The surface covered by the binder, on a cyclophilin TM1367-like domain-containing protein from the TACK group, comprised a helix, nearby loops, and strands from both ends of the target chain. All structures and binding effects described here were computed, and none has been tested by experiment.

Target sequence: MIVSMYKHLSPLTVLHLSRKMPYETHAIRQRDTIVMPLNIIVGKEKSRSVYKRGDVVYSPQEGAIVVFLKNTTPSRAYNIIGEVEEGLDLLDSIKHAESIKIERIEEN

Starting binder sequence: SEYDGYEVERDGDYIYLIDPNGTRRRWKIINVQDYGDVIYYAARNDDPEVTDPEENYTAVIQLDKKTGELSVEALMGPKPDKIVFTRLQ

Backbone model:
Amino acid sequence: MIVSMYKHLSPLTVLHLSRKMPYETHAIRQRDTIVMPLNIIVGKEKSRSVYKRGDVVYSPQEGAIVVFLKNTTPSRAYNIIGEVEEGLDLLDSIKHAESIKIERIEEN
Amino acid sequence: SEYDGYEVERDGDYIYLIDPNGTRRRWKIINVQDYGDVIYYAARNDDPEVTDPEENYTAVIQLDKKTGELSVEALMGPKPDKIVFTRLQ
């Protein structure tokens, strides 16, 4: 799965996430979300009133990257960091959990 | 660090980086996170010479309150970073 991470939306969240990469964790299915635990210490940054299928956020409360599989009105604070570019259907096929690696693609 | 000898001054919604010669560079603050010993400023470059909106960039200004050490990490580039999630076996 490939995610576009937008540095200007939640810049402090993006910085701290980037400093953790490469990182091994689990992609855990929770209803209409995929939750990928990754502990960073950040406060609230950029939020939205509605999240769309494919939106990627960080949840300080859950200590995780969260991918929305369905349009959702949030019940907690999320820091928007980007969106899924490719492979969302593969991610959505996860029934329980999978071990994953998260890494940045080298820039030219 | 290339920011040795720099000073940081905040004025409302702006933060100024002041080089050893006294030249001031202005940044518009987007967010502030204070961890006690270290404070982070997310700020956008407020340089009037940048005319291409795709060259719009953000930096994280990190100040260690104990040592006075300053670091600036530019999150530059018009294009988003790519993150790959791969299944481990």

The 89-residue starting minibinder, which could not be placed reliably on the target, was the first baseline.

## Round 1

V84R replaced a valine in binder strand 7 that had no assignable contacts. Predicted recognition of the target was about the same. The binder still lacked a settled position, so the round said little about this site.

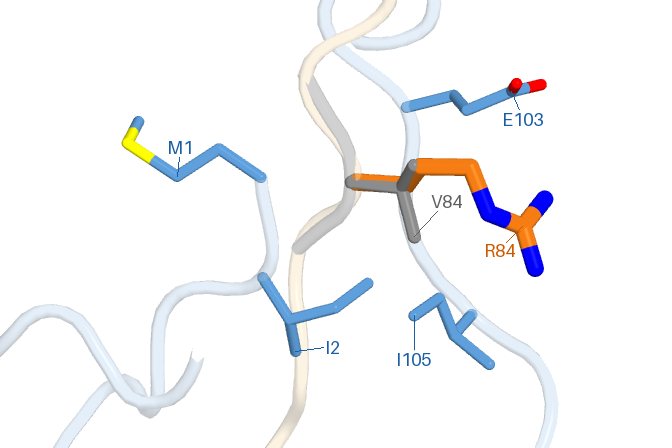
V84R near target M1, I2, E103 and I105, with the old side chain gray, the new one orange and target residues blue. The close-ups each come from a single predicted structure, whose polar contacts are dashed; only those that persist from model to model count as bonds in the text.

## Round 2

K79L changed a loop lysine, also without known partners. The predicted verdict was an equivalent binder. Adding a hydrophobic side chain here left the binding mode unresolved.

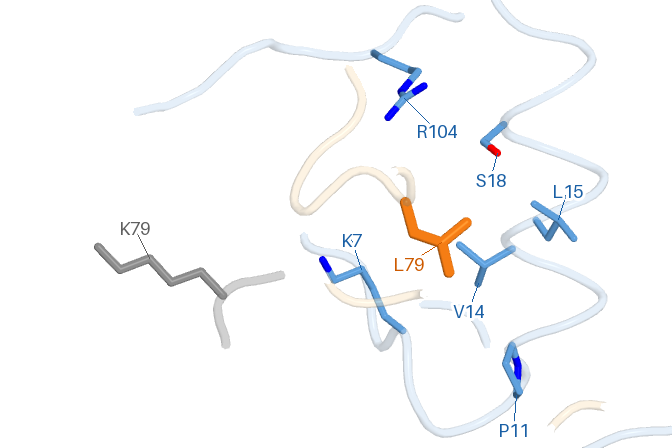
K79L near target K7, P11, L15 and R104, with the old binder laid onto the new pose.

## Round 3

K82R exchanged a strand 7 lysine, whose contacts were undefined, for another long cation. The binder was expected to bind about as tightly. Again no reliable arrangement emerged.

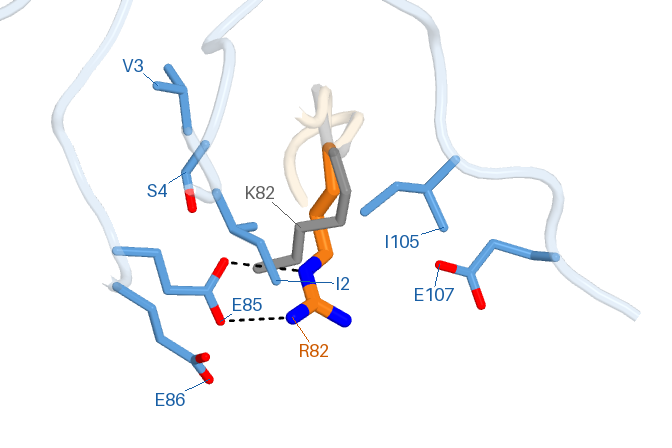
K82R near target I2, S4, I105 and E107.

## Round 4

K82L put a hydrophobic residue in place of the same lysine. Predicted affinity turned out far higher, and this became the baseline. The binder now had a defined position, with L82 lying against target I105 and E106 and pairing with their backbones. A compact, uncharged side chain probably suited this strand pairing better than lysine or arginine.

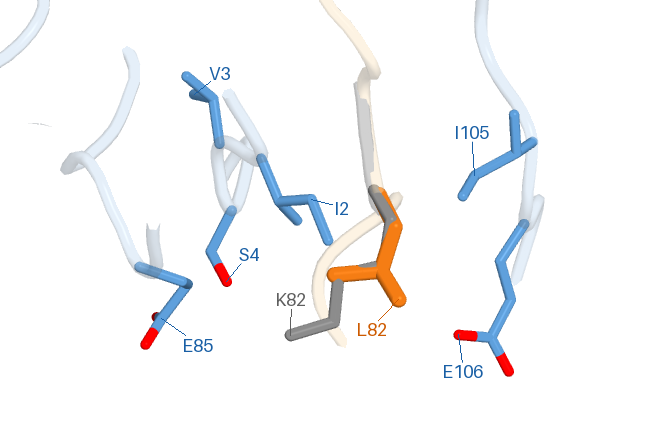
K82L near target I2, S4, I105 and E106.

## Round 5

Y40D removed a strand 4 tyrosine that rested on L12 and H16 of the target helix. Modelled binding deteriorated sharply against the baseline. The binder lost its defined position, perhaps because aspartate was too short and polar to cover L12.

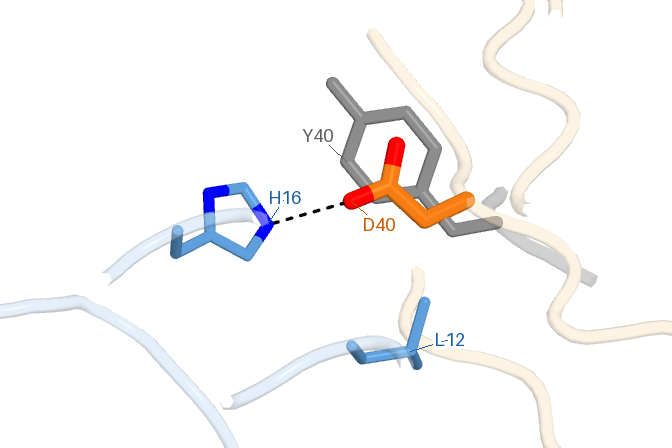
Y40D beside target L12 and H16.

## Round 6

V84R was tried on the K82L baseline, where the valine touched target I105 and paired with the E103 backbone. The edit was predicted to leave the binder far less able to bind. Arginine kept both contacts and reached target I2, but binder contacts with target R19, R104 and N108 disappeared. The long, charged side chain may have disturbed the seating of the strand.

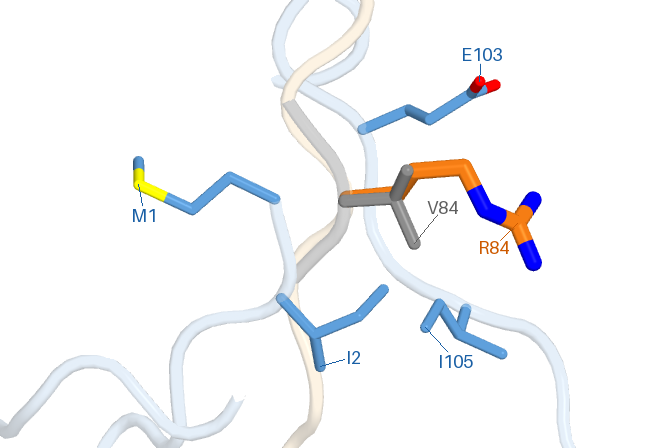
V84R beside target M1, I2, E103 and I105.

## Round 7

Y40K+G77S changed the tyrosine on target L12 and H16, and a loop glycine whose backbone hydrogen-bonded to target K7. Predicted recognition was far better, and both edits entered the baseline. K40 still covered L12 and formed a hydrogen bond to H16, despite the like charge of target R19 nearby. S77 kept the K7 bond, and binder E73 gained contact with target L15. Lysine's hydrocarbon stem and polar tip plausibly suited this spot, but neither edit was tested alone.

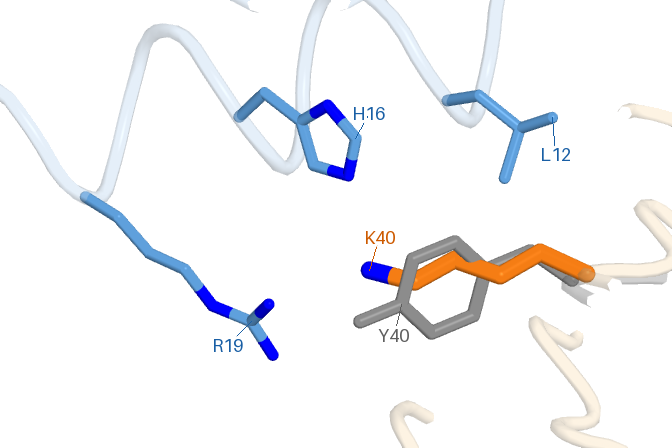
Y40K beside target L12, H16 and R19.

## Round 8

E73W replaced a strand 6 glutamate that lay against target L15 and R19 and formed a salt bridge with R19. The predicted verdict was a severely impaired binder. Tryptophan touched both residues but could not pair with the charge, suggesting that bulk was no substitute for the salt bridge.

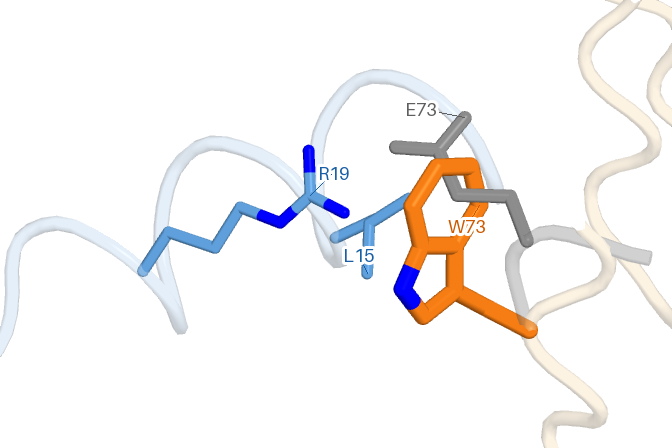
E73W beside target L15 and R19.

## Round 9

Q33M+E73D shortened that glutamate and replaced a strand 3 glutamine, which touched target L12 and G43 and hydrogen-bonded to the G43 and K44 backbone. The binder was expected to bind less tightly. M33 contacted target L12, V42, G43 and E45 but lost the hydrogen bonds. D73 kept the salt bridge but no longer lay against L15 or R19. Either loss could have been responsible.

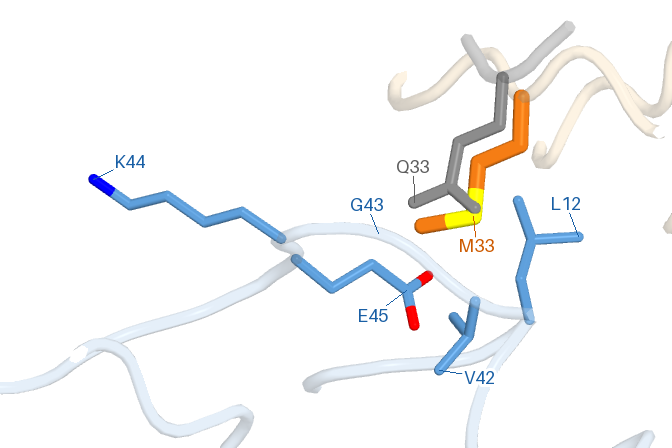
Q33M beside target L12, G43, K44 and E45.

## Round 10

M76D changed a strand 6 methionine nestled against target K7, P11 and L15. Predicted affinity turned out far lower. Aspartate made no lasting contact, and binder A74 also left L15. This largely nonpolar patch probably needed hydrophobic cover, even with a lysine at its edge.

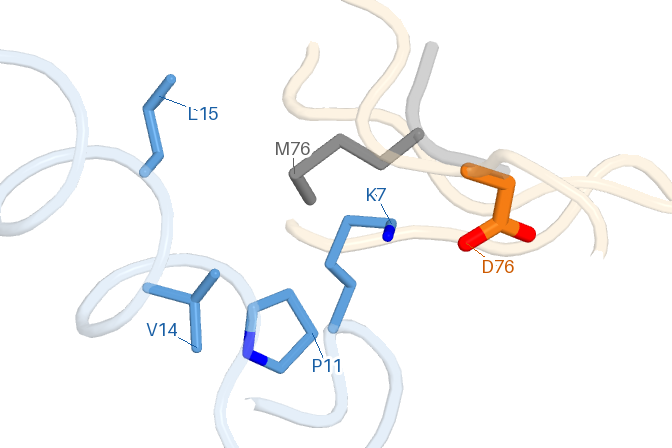
M76D near target K7, P11, V14 and L15.

## Round 11

W27Y replaced a strand 3 tryptophan that had no persistent contact with the target. Modelled binding improved over the baseline, and the edit was carried forward. Tyrosine made no lasting contact either, so the contacts did not explain the gain. An effect on the binder's own fold was possible.

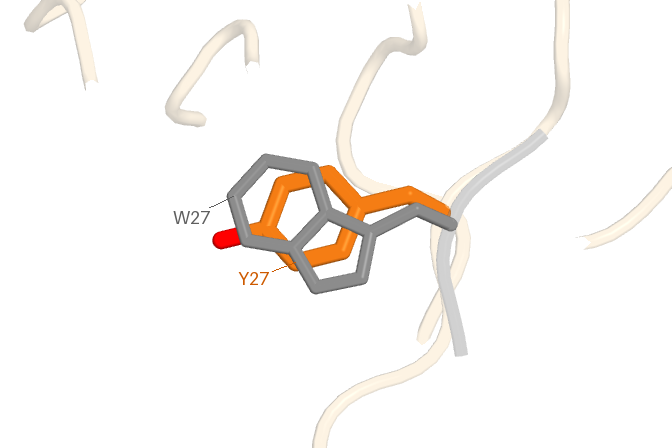
W27Y, with no target residue close enough to draw.

## Round 12

Y35H changed a loop tyrosine resting on target H16 and I41. The edit was predicted to leave the binder about as able to bind, and the baseline stayed. Histidine only grazed target H16, I41 and V42, while binder K40 and A42 gained contact with the helix, perhaps compensating.

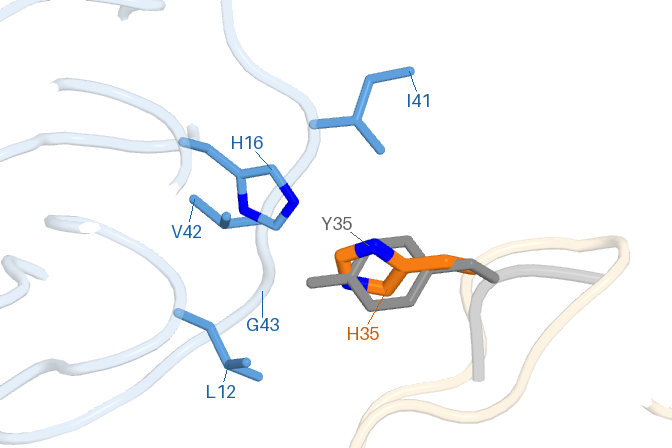
Y35H near target H16, I41 and V42.

## Round 13

L88R replaced a loop leucine that touched target E24, S99, I100 and K101 and paired with the S99 backbone. Predicted recognition was essentially intact, and leucine was retained. Arginine preserved these contacts and added a salt bridge to E24, whose benefit may have been offset by repulsion from K101.

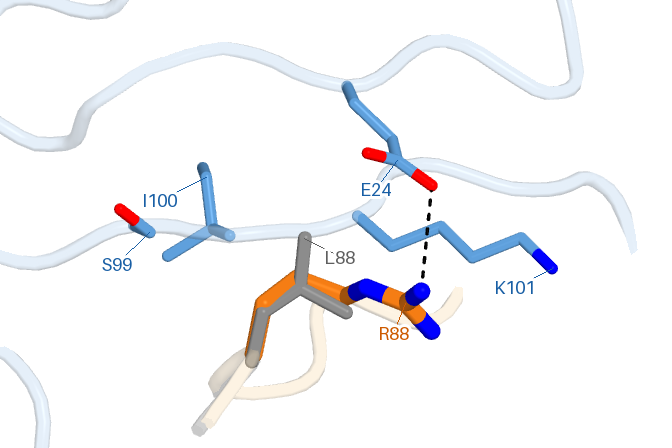
L88R beside target E24, S99, I100 and K101.

## Round 14

L82V shortened the leucine that lay against and paired with target I105 and E106. The predicted verdict was an equivalent binder, so L82 stayed. Valine made the same contacts, consistent with a preference for a modest hydrophobic side chain rather than for leucine itself.

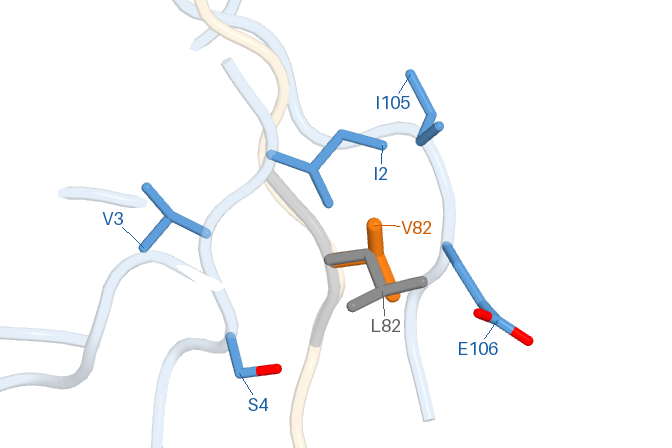
L82V near target I2, S4, I105 and E106.

## Round 15

S77Y+F85L changed the loop serine, hydrogen-bonded to target K7 and N108, and a strand 7 phenylalanine that touched target M1, V3, M36 and I102. The binder was expected to bind about as tightly, and neither edit was kept. Y77 held the K7 bond and leaned on N108 instead of bonding to it. L85 traded target V3 for I100 and retained backbone pairing with M1, so it apparently still covered the hydrophobic patch.

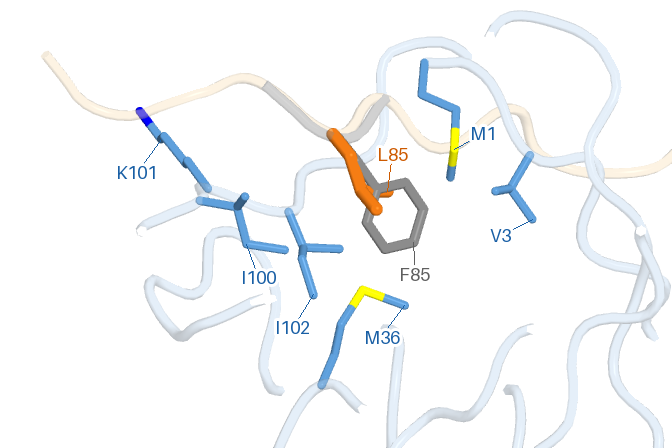
F85L beside target M1, V3, M36, I100 and I102.

## Round 16

Y35F+K40F removed the polar tips from the tyrosine on target H16 and I41 and from the lysine that covered target L12 and bonded to H16. Predicted affinity turned out lower. F35 touched target I41 and V42, and F40 touched L12, but neither engaged H16. Binder E73 and M76 also lost contact with target L15. A looser grip on the helix was a likely cause, though the edits could not be separated.

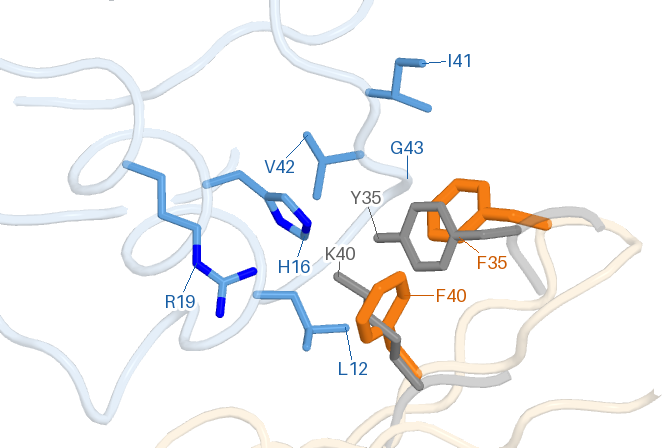
Y35F+K40F near target L12, H16, R19, I41 and V42.

## Round 17

K40F+V84R replaced the same lysine and the valine lying against target E103 and I105. Modelled binding deteriorated against the baseline. F40 touched target L12 and H16 without a hydrogen bond, and R84 reached target I2 but kept only backbone pairing with E103, alongside its I105 contact. Binder E73 and M76 again left L15, as in the other K40F variant. V84R had been harmful alone in round 6, so both edits may have contributed.

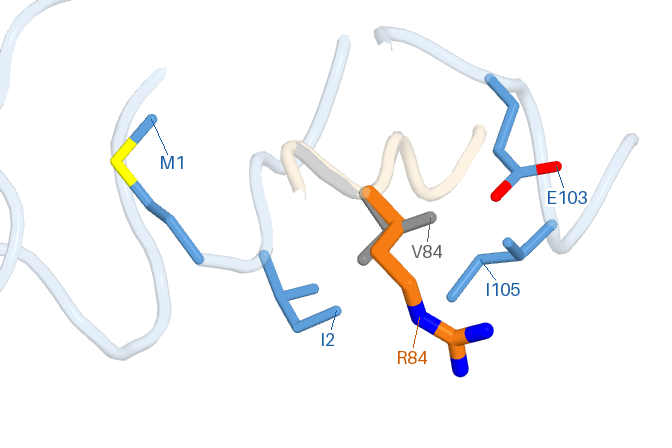
V84R beside target M1, I2, E103 and I105.

## Round 18

P80G changed the loop proline just before strand 7, which rested on target Y6 and hydrogen-bonded through its backbone to target N108. The edit was predicted to leave the binder far less able to bind. Glycine merely brushed target M5, and binder L82 lost its pairing with target E106. Proline's rigid ring probably helped align the strand.

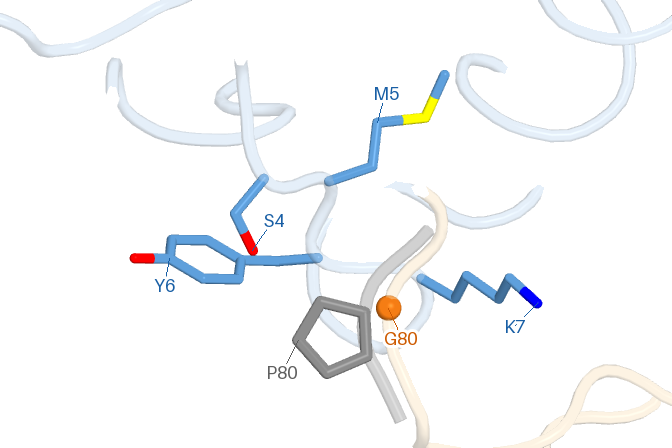
P80G near target S4, M5, Y6 and K7.

## Round 19

I83K replaced a strand 7 isoleucine that touched target M5, M21 and R104 and paired with the V3 backbone. Predicted recognition was far poorer. Lysine kept these contacts but brought a positive charge among the methionines and close to R104, probably an unfavorable setting. Binder D81 lost contact with M5 and R104, and L82 lost its E106 pairing.

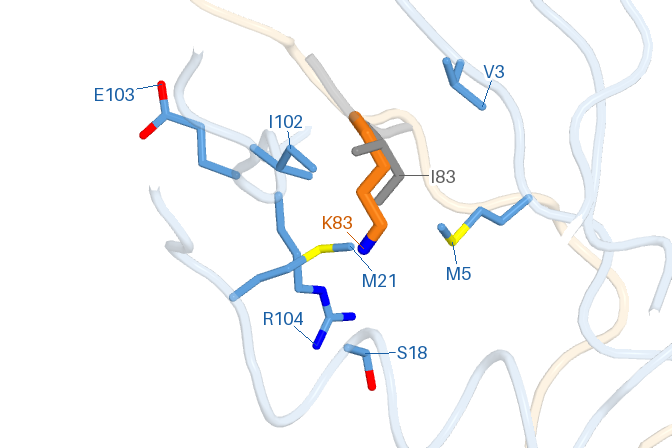
I83K beside target V3, M5, M21 and R104.

## Final design

The best design was the round 11 baseline, W27Y+Y40K+G77S+K82L. It had a confidently modelled interface and was predicted to bind far better than the start.

Final binder sequence: SEYDGYEVERDGDYIYLIDPNGTRRRYKIINVQDYGDVIKYAARNDDPEVTDPEENYTAVIQLDKKTGELSVEALMSPKPDLIVFTRLQ

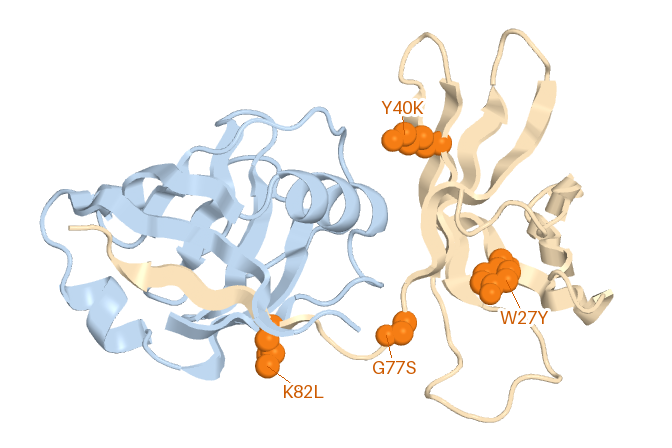
The final complex, with the target pale blue, the binder pale orange and side chains differing from the start as orange spheres.

## What the target wanted

The predictions favored a binder strand, residues 81 to 86, that paired with both terminal strands of the target and was preceded by proline at 80. It worked best with leucine or valine at 82, valine at 84, and isoleucine at 83 against target M5 and M21. Phenylalanine at 85 covered target M1, V3, M36 and I102, and leucine was tolerated there alongside S77Y. Long positive side chains at 82 to 84 were best avoided, as was glycine at 80.

On the target helix, the predictions favored hydrophobic M76 over target P11 and L15, and glutamate at 73 to reach both target L15 and R19. With less certainty, because of paired edits, they favored lysine at 40 to cover target L12 and bond to H16, and glutamine at 33 to bond to the adjacent target loop. Aspartate at 40 or 76 and tryptophan at 73 were strongly disfavored, and both variants with phenylalanine at 40 fared worse. Binder positions 35 and 88 tolerated the single edits tried, and tyrosine was preferred to tryptophan at 27, away from the interface.